User: The target is an anti-sigma factor from Acidimicrobiia, possibly a single domain of it: MSEHPTAESGPPQRTVGLEIPAEFRFVSMARVAAASLAAELDPAIDDLEDLRVAVNELVGILVEAAEGGTILIRMWIEERTIHVSGRCLGEWAPTEPDQLARRILDATVDHHEIGDGAFRMLTHLSAE

The starting nanobody is: QVQLVESGGGLVQAGGSLRLSCAASGSILGVDRMGWYRQAPGKERELVAAITITGTTNYADSVKGRFTISRDNAKNTVYLQMNSLKPEDTAVYYCNFRRDPRLLSAGEDPDYWGKGTPVTVSS

Here is the predicted structure of the unmutated complex.
């Protein structure tokens, strides 16, 4: 009964995807989608607010990096952890997030990574 | 050009312990699963242990209770603590990092592999 690691890499349940134009006025759609998905777990209010802040920062970083085009966003829940990822589908310029953005992300989510026109984050959603 | 580098292998007497480490030589975005595989001479490579970014672990039956996998997400590093080693544990141990396919472009290989570190357990 040995496991082969390649066999277990299928997508998790309840994956939500959206594509938005790489413009700041569409960042709110990502926030609403993430909050709506997280709400299925009846999370603590502070966790929802932290999630909104983190998604705003991360998607905003991609909007700043993008040179037009769209951003593909995917989000899903595993157990009580919400995952959000984003990727520029078009051209993008290498950028480093500033120190304030990094401190905000460190304070709002359990883990984040930014680079190569993409981000991912994950955070535990405490029960109310 | 990012490479995985294993360390901590070597020769040890049965009943002894070793701790393997594996780190990437550069930045890799989106590693979801880290794992250790082993291959003894004449045998196929087999999973030893795996751990997800949220800490969920999976162990081969032959090592449960003796081996412990852990990871440091900030350092992109995975560890394998091997206790109560047996001659049957003799193999080359390979590190594997697997990226979440939702972060990949079409056709990208999700896997990074190390070159392997030999472990020999003498009786």
């Amino acid at each position: 009964m040995s496991e082969h690691p390649t066999a277990e890499s299928g997508p998790p349940q309840r994956t939500v995807g959206l594509e938005i134009p790489a413009e700041f006025r569409f960042v709110s759609m990502a926030r609403v989608a993430a909050a709506s998905l997280a709400a299925e777990l009846d999370p603590a209010i502070d966790d929802l607010e932290d999630l909104r802040v983190a998604v705003n920062e991360l998607v905003g970083i991609l909007v700043e990096a993008a040179e037009g085009g769209t951003i593909l966003i995917r989000m899903w829940i595993e157990e009580r952890t919400i995952h959000v990822s984003g990727r520029c589908l078009g051209e993008w310029a290498p950028t480093e997030p500033d120190q304030l953005a990094r401190r905000i992300l460190d304070a709002t989510v359990d883990h984040h990574e930014i680079g190569d026109g993409a981000f991912r984050m994950l955070t535990h959603l405490s029960a109310e | 050009q990012v490479q995985l580098v294993e360390s901590g292998g070597g020769l040890v007497q049965a009943g002894g312990s070793l701790r393997l480490s594996c780190a990437a030589s550069g930045s890799i975005l989106g590693v979801d699963r880290m794992g250790w595989y082993r291959q003894a001479p004449g045998k196929e490579r087999e999973l030893v242990a795996a751990i997800t970014i949220t800490g969920t672990t999976n162990y081969a039956d032959s090592v449960k209770g003796r081996f412990t996998i852990s990871r440091d997400n900030a350092k992109n590093t995975v560890y394998l603590q091997m206790n109560s080693l047996k001659p049957e544990d003799t193999a080359v141990y390979y590190c594997n990092f697997r990226r979440d396919p939702r972060l990949l472009s079409a056709g990208e290989d999700p896997d990074y592999w190390g070159k392997g570190t030999p472990v020999t357990v003498s009786s």

Where does it sit?

Expert: Mainly against the target's strands. Numbering each chain sequentially, the binder's CDR1 meets target Glu113 and Arg120, CDR2 meets Thr81, His111 and Leu122, and CDR3 meets Trp76 and Ser85. All structures and outcomes here are computed, not measured.

User: If D32N and R98N are made, does binding suffer?

Expert: Yes, predicted binding suffers badly, and no reliable pose emerges. Binder Asp32 only grazes target Arg120, and binder Arg98 the target's N-terminal stretch. Losing their charges may matter, but such light contacts explain little.

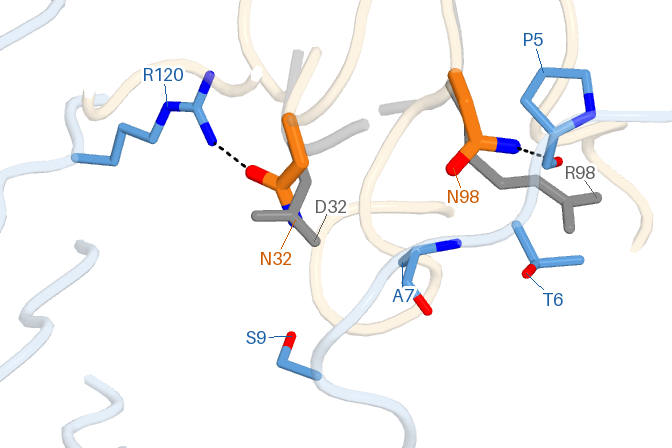
D32N and R98N near target Pro5, Thr6, Ser9 and Arg120, with old side chains gray, new ones orange and target residues blue. Dashes in these pictures mark polar contacts in a single prediction; the description keeps to bonds found in a majority of the models.

User: Does L104G weaken or strengthen the association?

Expert: It greatly weakens the predicted association, leaving no dependable pose. Binder Leu104 has no stable target contact here, so contacts give no explanation. Glycine may make CDR3 too flexible.

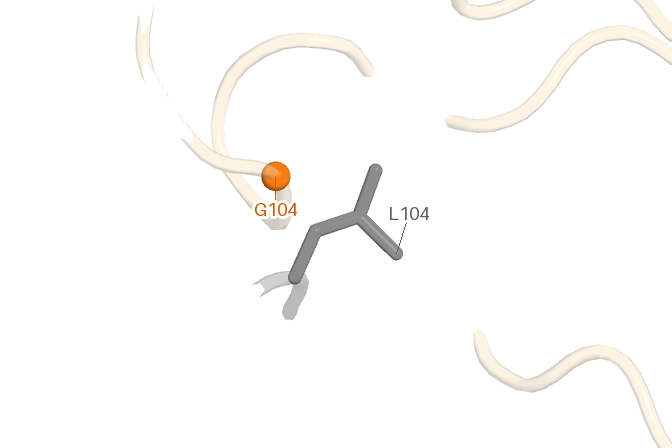
L104G, with no target residue near enough to draw.

User: Would L29F with D111E mature affinity?

Expert: Yes, predicted affinity improves, and this variant becomes the template, the design to beat. In CDR1, Phe29 keeps leucine's contacts with target Glu113 and Ala118, trading Ile114 and Gly115 for Phe119 and Arg120. A flat ring plausibly covers this strand surface better, though binder Glu111 also starts brushing target His4. The gain comes despite binder Gly30 losing its hydrogen bond to target Arg120, and binder Asp100 leaving target Trp76.

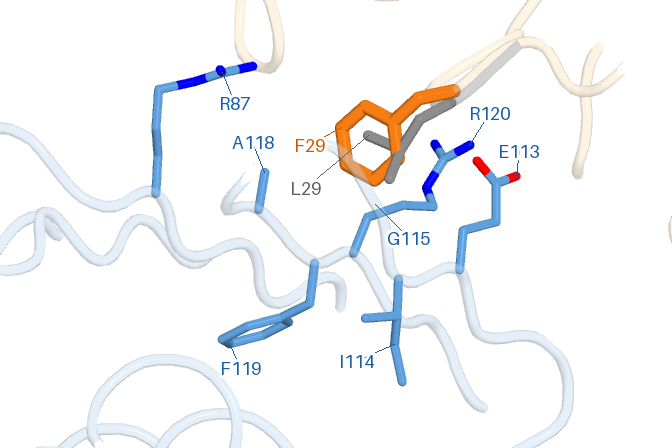
L29F beside target Glu113, Ala118, Phe119 and Arg120.

User: How do F29H, T54Y and E111T alter recognition?

Expert: Predicted recognition worsens sharply, with no convincing pose. Histidine is more polar than the binder's Phe29, and tyrosine may crowd the spot where CDR2's Thr54 rests on target Thr81. Binder Glu111 has little contact to lose, but no mutation is isolated.

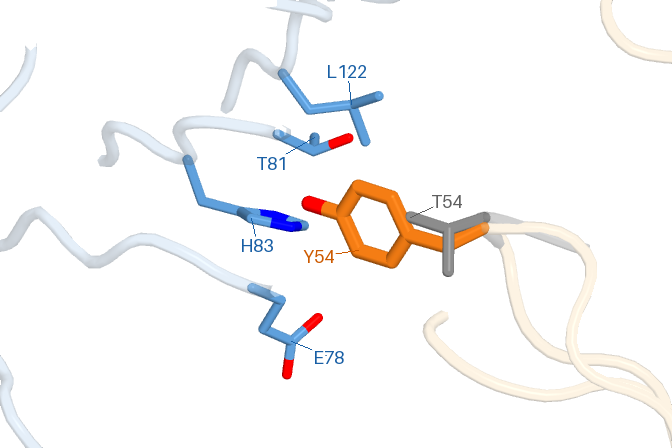
T54Y near target Glu78, Thr81, His83 and Leu122, with the variant laid onto the template's pose.

User: Summarise the binding consequence of L103V.

Expert: Enhanced predicted binding, making this the template. Binder Leu103 lies against target Arg120, with a backbone hydrogen bond to Arg87. Val103 gives up that bond, keeps Arg120 and adds Ser85. The pose shifts, and binder Arg102 gains a backbone bond to target Ser85. The shorter side chain may let CDR3 settle against the strands.

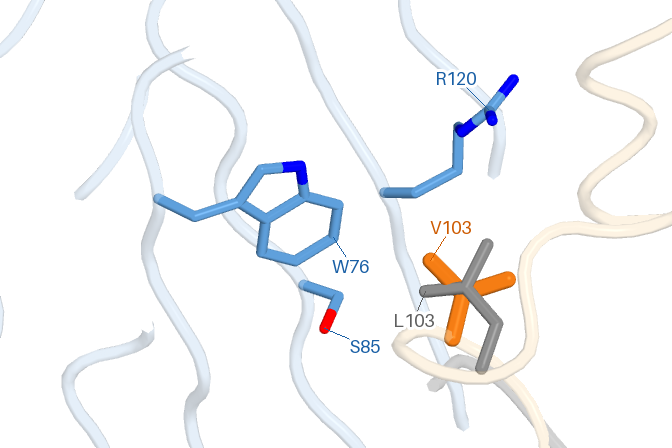
L103V among target Trp76, Ser85 and Arg120.

User: Would a variant with I28K, F29Y and D32Y be preferred over the template?

Expert: No, the template is predicted to bind far better, and the variant finds no credible pose. Binder Ile28 and Asp32 only skim target Glu113 and Arg120, whereas Phe29 is well packed. Its added hydroxyl may fit poorly, though the other two mutations also reshape CDR1.

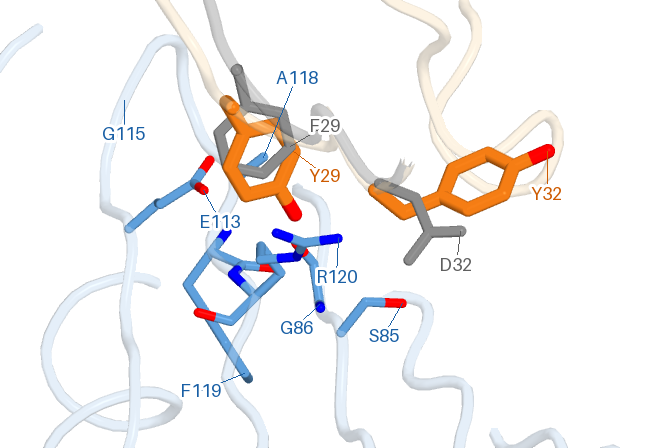
F29Y and D32Y near target Glu113, Phe119 and Arg120, with the variant laid onto the template's pose.

User: Does binding suffer with F29S, P101D and S105P?

Expert: Yes, predicted binding declines. Ser29 retains only a touch of target Glu113, probably being too small to replace the ring. Binder positions 101 and 105 keep their contacts with target Arg74 and Arg87. The pose shifts, bringing binder Arg102 onto target Thr15, and binder Asp32 near target Glu78, where like charges may repel.

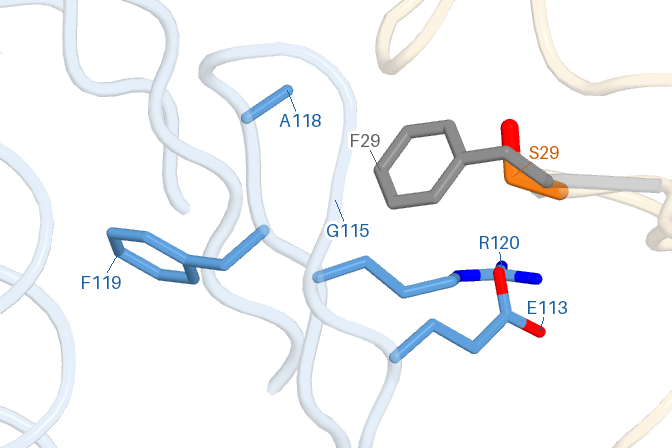
F29S beside target Glu113, Ala118, Phe119 and Arg120.

User: Do R102Y and S105N weaken or strengthen the association?

Expert: They weaken it severely in the prediction, and no trustworthy pose remains. Binder Arg102 lies on target Pro12 and Trp76, bonds through its backbone to Arg74 and Ser85, and forms a salt bridge with Glu78. Tyrosine cannot supply that charge, a likely cost, although replacing binder Ser105 against target Arg87 could contribute.

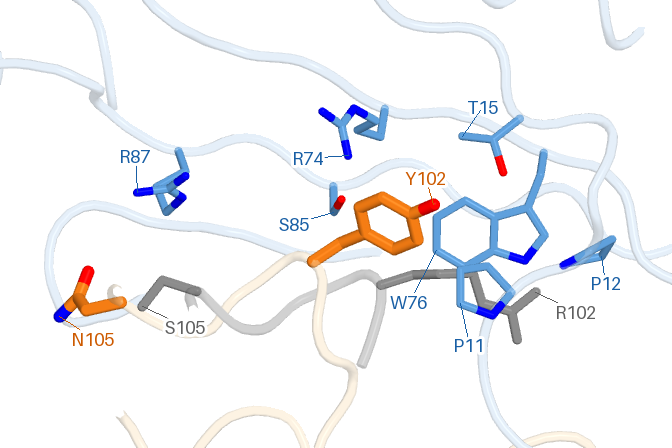
R102Y and S105N near target Pro12, Arg74, Trp76, Ser85 and Arg87.

User: Would R98E, R99P and A106T count as affinity-maturing?

Expert: Yes, predicted affinity rises, and all three enter the template. Binder positions 98 and 99 make no lasting contact before or after. Unlike alanine, Thr106 reaches target Trp92 and Gly117 and hydrogen-bonds to the Asp116 backbone, a loop that seems to suit a small polar side chain. As the pose shifts, binder Asn73, Val103 and Leu104 gain target His111, Trp76 and Leu72 respectively, while binder Arg102 and Val103 leave target Ser85. Pro99 might help by stiffening CDR3, so the credit cannot be assigned.

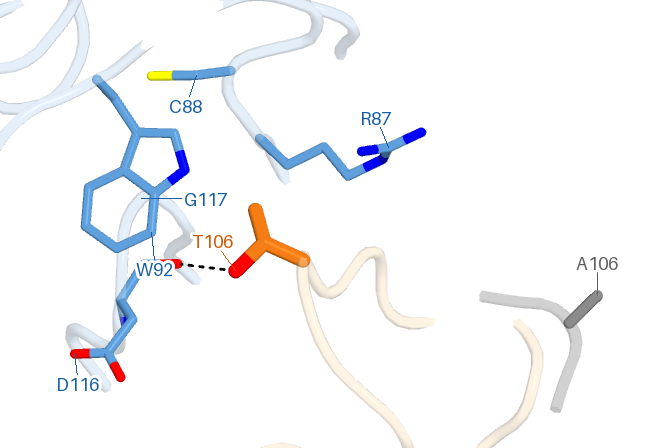
A106T near target Trp92, Asp116 and Gly117, with the earlier binder laid onto the variant's pose.

User: How do P101S and S105G alter recognition?

Expert: Predicted recognition is essentially unchanged, so the template stays. Binder position 101 still brushes target Arg74, and 105 still brushes Arg87 and Ala118. Binder Thr106 loses its hold on target Asp116 and Gly117, suggesting those contacts are not essential.

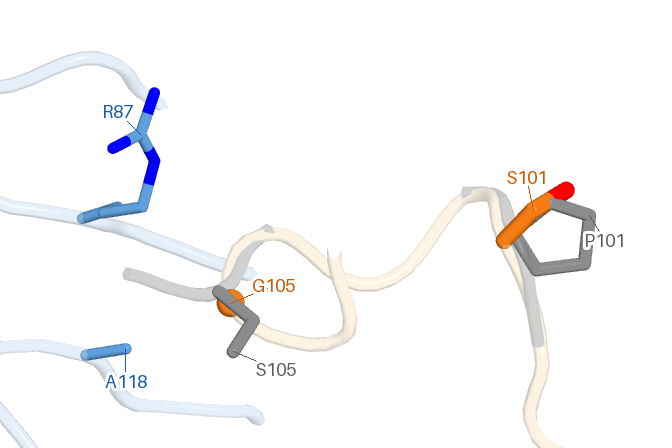
P101S and S105G, with target Arg87 and Ala118.

User: Summarise the binding consequence of R102P, L104F and E111P.

Expert: Greatly reduced predicted binding, with no settled pose. In the template, binder Leu104 now nestles against target Leu72 to Arg74 and Ser85 to Arg87, with a backbone bond to Ser85. Phenylalanine may be too bulky there. Proline at 102 removes the charge that pairs with target Glu78 and constrains the backbone. Binder Glu111 has no stable contact to lose.

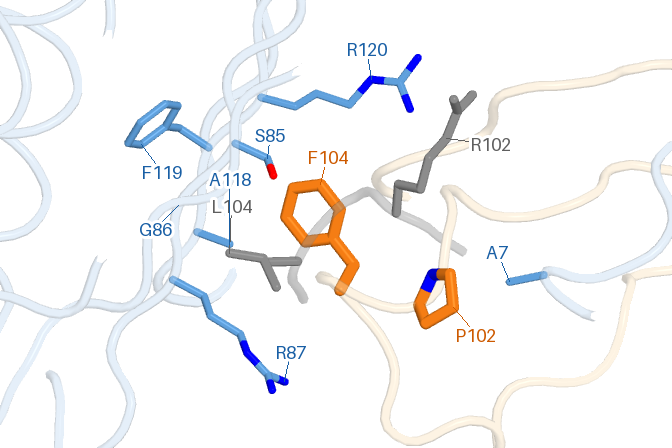
R102P and L104F near target Ser85, Gly86, Arg87 and Arg120.

User: Would a variant with R102D and T106I be preferred over the template?

Expert: No, the template is predicted to bind much better. Binder Asp102 keeps target Trp76 but loses the Arg74 backbone bond and the salt bridge to Glu78, which it could now repel. Binder Ile106, lacking a hydroxyl, leaves target Trp92, Asp116 and Gly117 for Arg87.

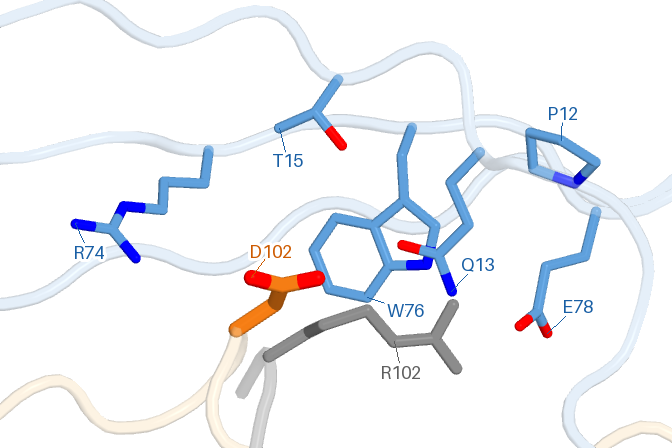
R102D near target Arg74, Trp76 and Glu78.

User: If F29Y, R33N and L104Y are made, does binding suffer?

Expert: Yes, predicted binding falls steeply. Binder Phe29 spans target Glu113 to Gly115 and Ala118 to Arg120, but Tyr29 keeps only Glu113. Binder Tyr104 leaves leucine's niche and merely grazes target Arg87. Both sites seem to disfavor a larger, more polar side chain. Binder position 33 stays out of contact, Arg102 moves its backbone bond from target Arg74 to Ser85, and Thr106 lets go of target Asp116 and Gly117.

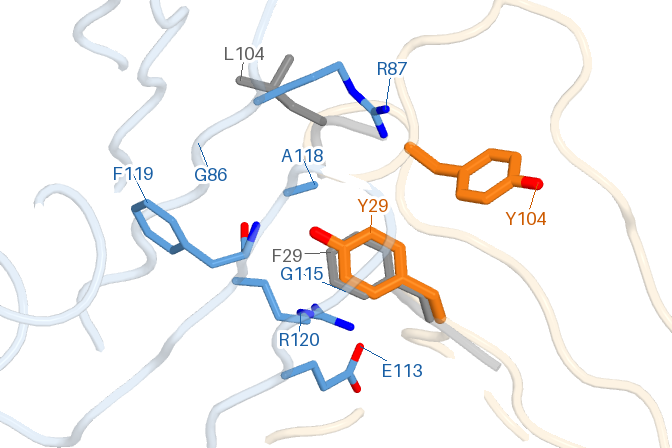
F29Y and L104Y near target Arg87, Glu113, Phe119 and Arg120.

User: Does G30P weaken or strengthen the association?

Expert: It strongly weakens the predicted association. Binder Gly30 makes a backbone hydrogen bond to target Glu113, while Pro30 only brushes Glu113 and Arg120. Proline lacks an amide hydrogen and restricts the backbone, and either could explain the loss.

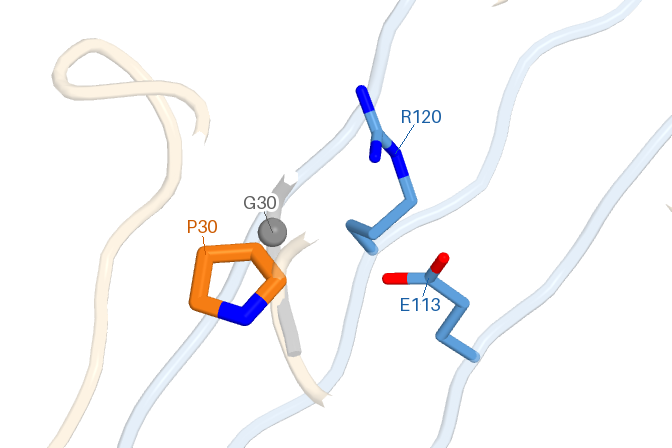
G30P beside target Glu113 and Arg120.

User: Would S105R with P110E mature affinity?

Expert: Yes, predicted affinity improves, and both are kept. Binder Ser105 only skims target Arg87 and Ala118, whereas Arg105 hydrogen-bonds to Arg87. The bond involves backbone, so the benefit may lie in loop placement more than charge. Binder position 110 makes no stable contact either way, but could act indirectly.

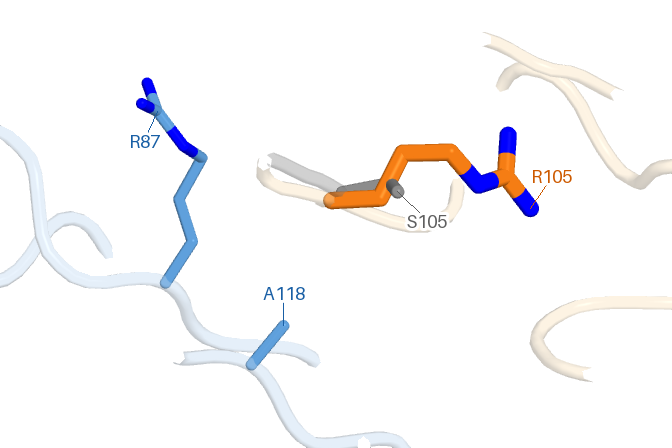
S105R near target Arg87 and Ala118.

User: Which design is best overall, and what does this target want?

Expert: This latest template, predicted to bind far better than the start. It carries L29F, R98E, R99P, L103V, S105R, A106T, P110E and D111E: QVQLVESGGGLVQAGGSLRLSCAASGSIFGVDRMGWYRQAPGKERELVAAITITGTTNYADSVKGRFTISRDNAKNTVYLQMNSLKPEDTAVYYCNFEPDPRVLRTGEDEEYWGKGTPVTVSS

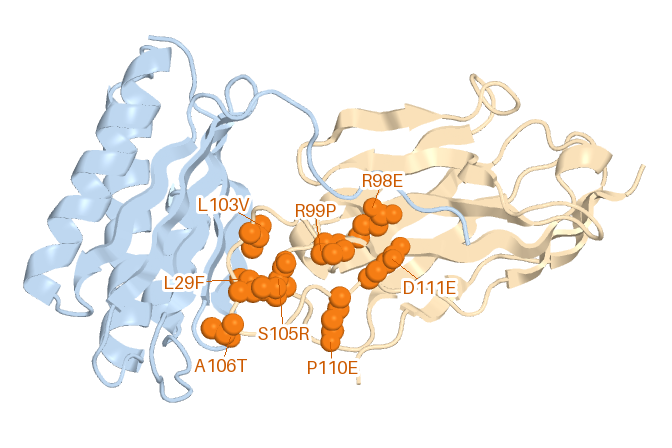
The final complex, with the target pale blue, the binder pale orange and side chains that differ from the start as orange spheres.

Expert: The predictions favor two grips on the target's strands. In CDR1, they favor phenylalanine at 29 across target Glu113 to Gly115 and Ala118 to Arg120, with Gly30 and Val31 making backbone bonds to target Glu113 and Arg120. In CDR3, they favor arginine at 102 by target Trp76 and Glu78, compact valine at 103 on target Arg120, and leucine at 104 between target Leu72 and Arg87. Binder Arg105 and Thr106 extend that grip, though both positions appear more forgiving, while CDR2's Ile53 and Thr54 rest on target His111, Leu122 and Thr81.

The predictions disfavor proline at 30 and glycine at 104. Less certainly, since these mutations come in combinations, they argue against polar residues at 29, aromatic rings at 104, and replacing the binder's Asp32 or Arg102.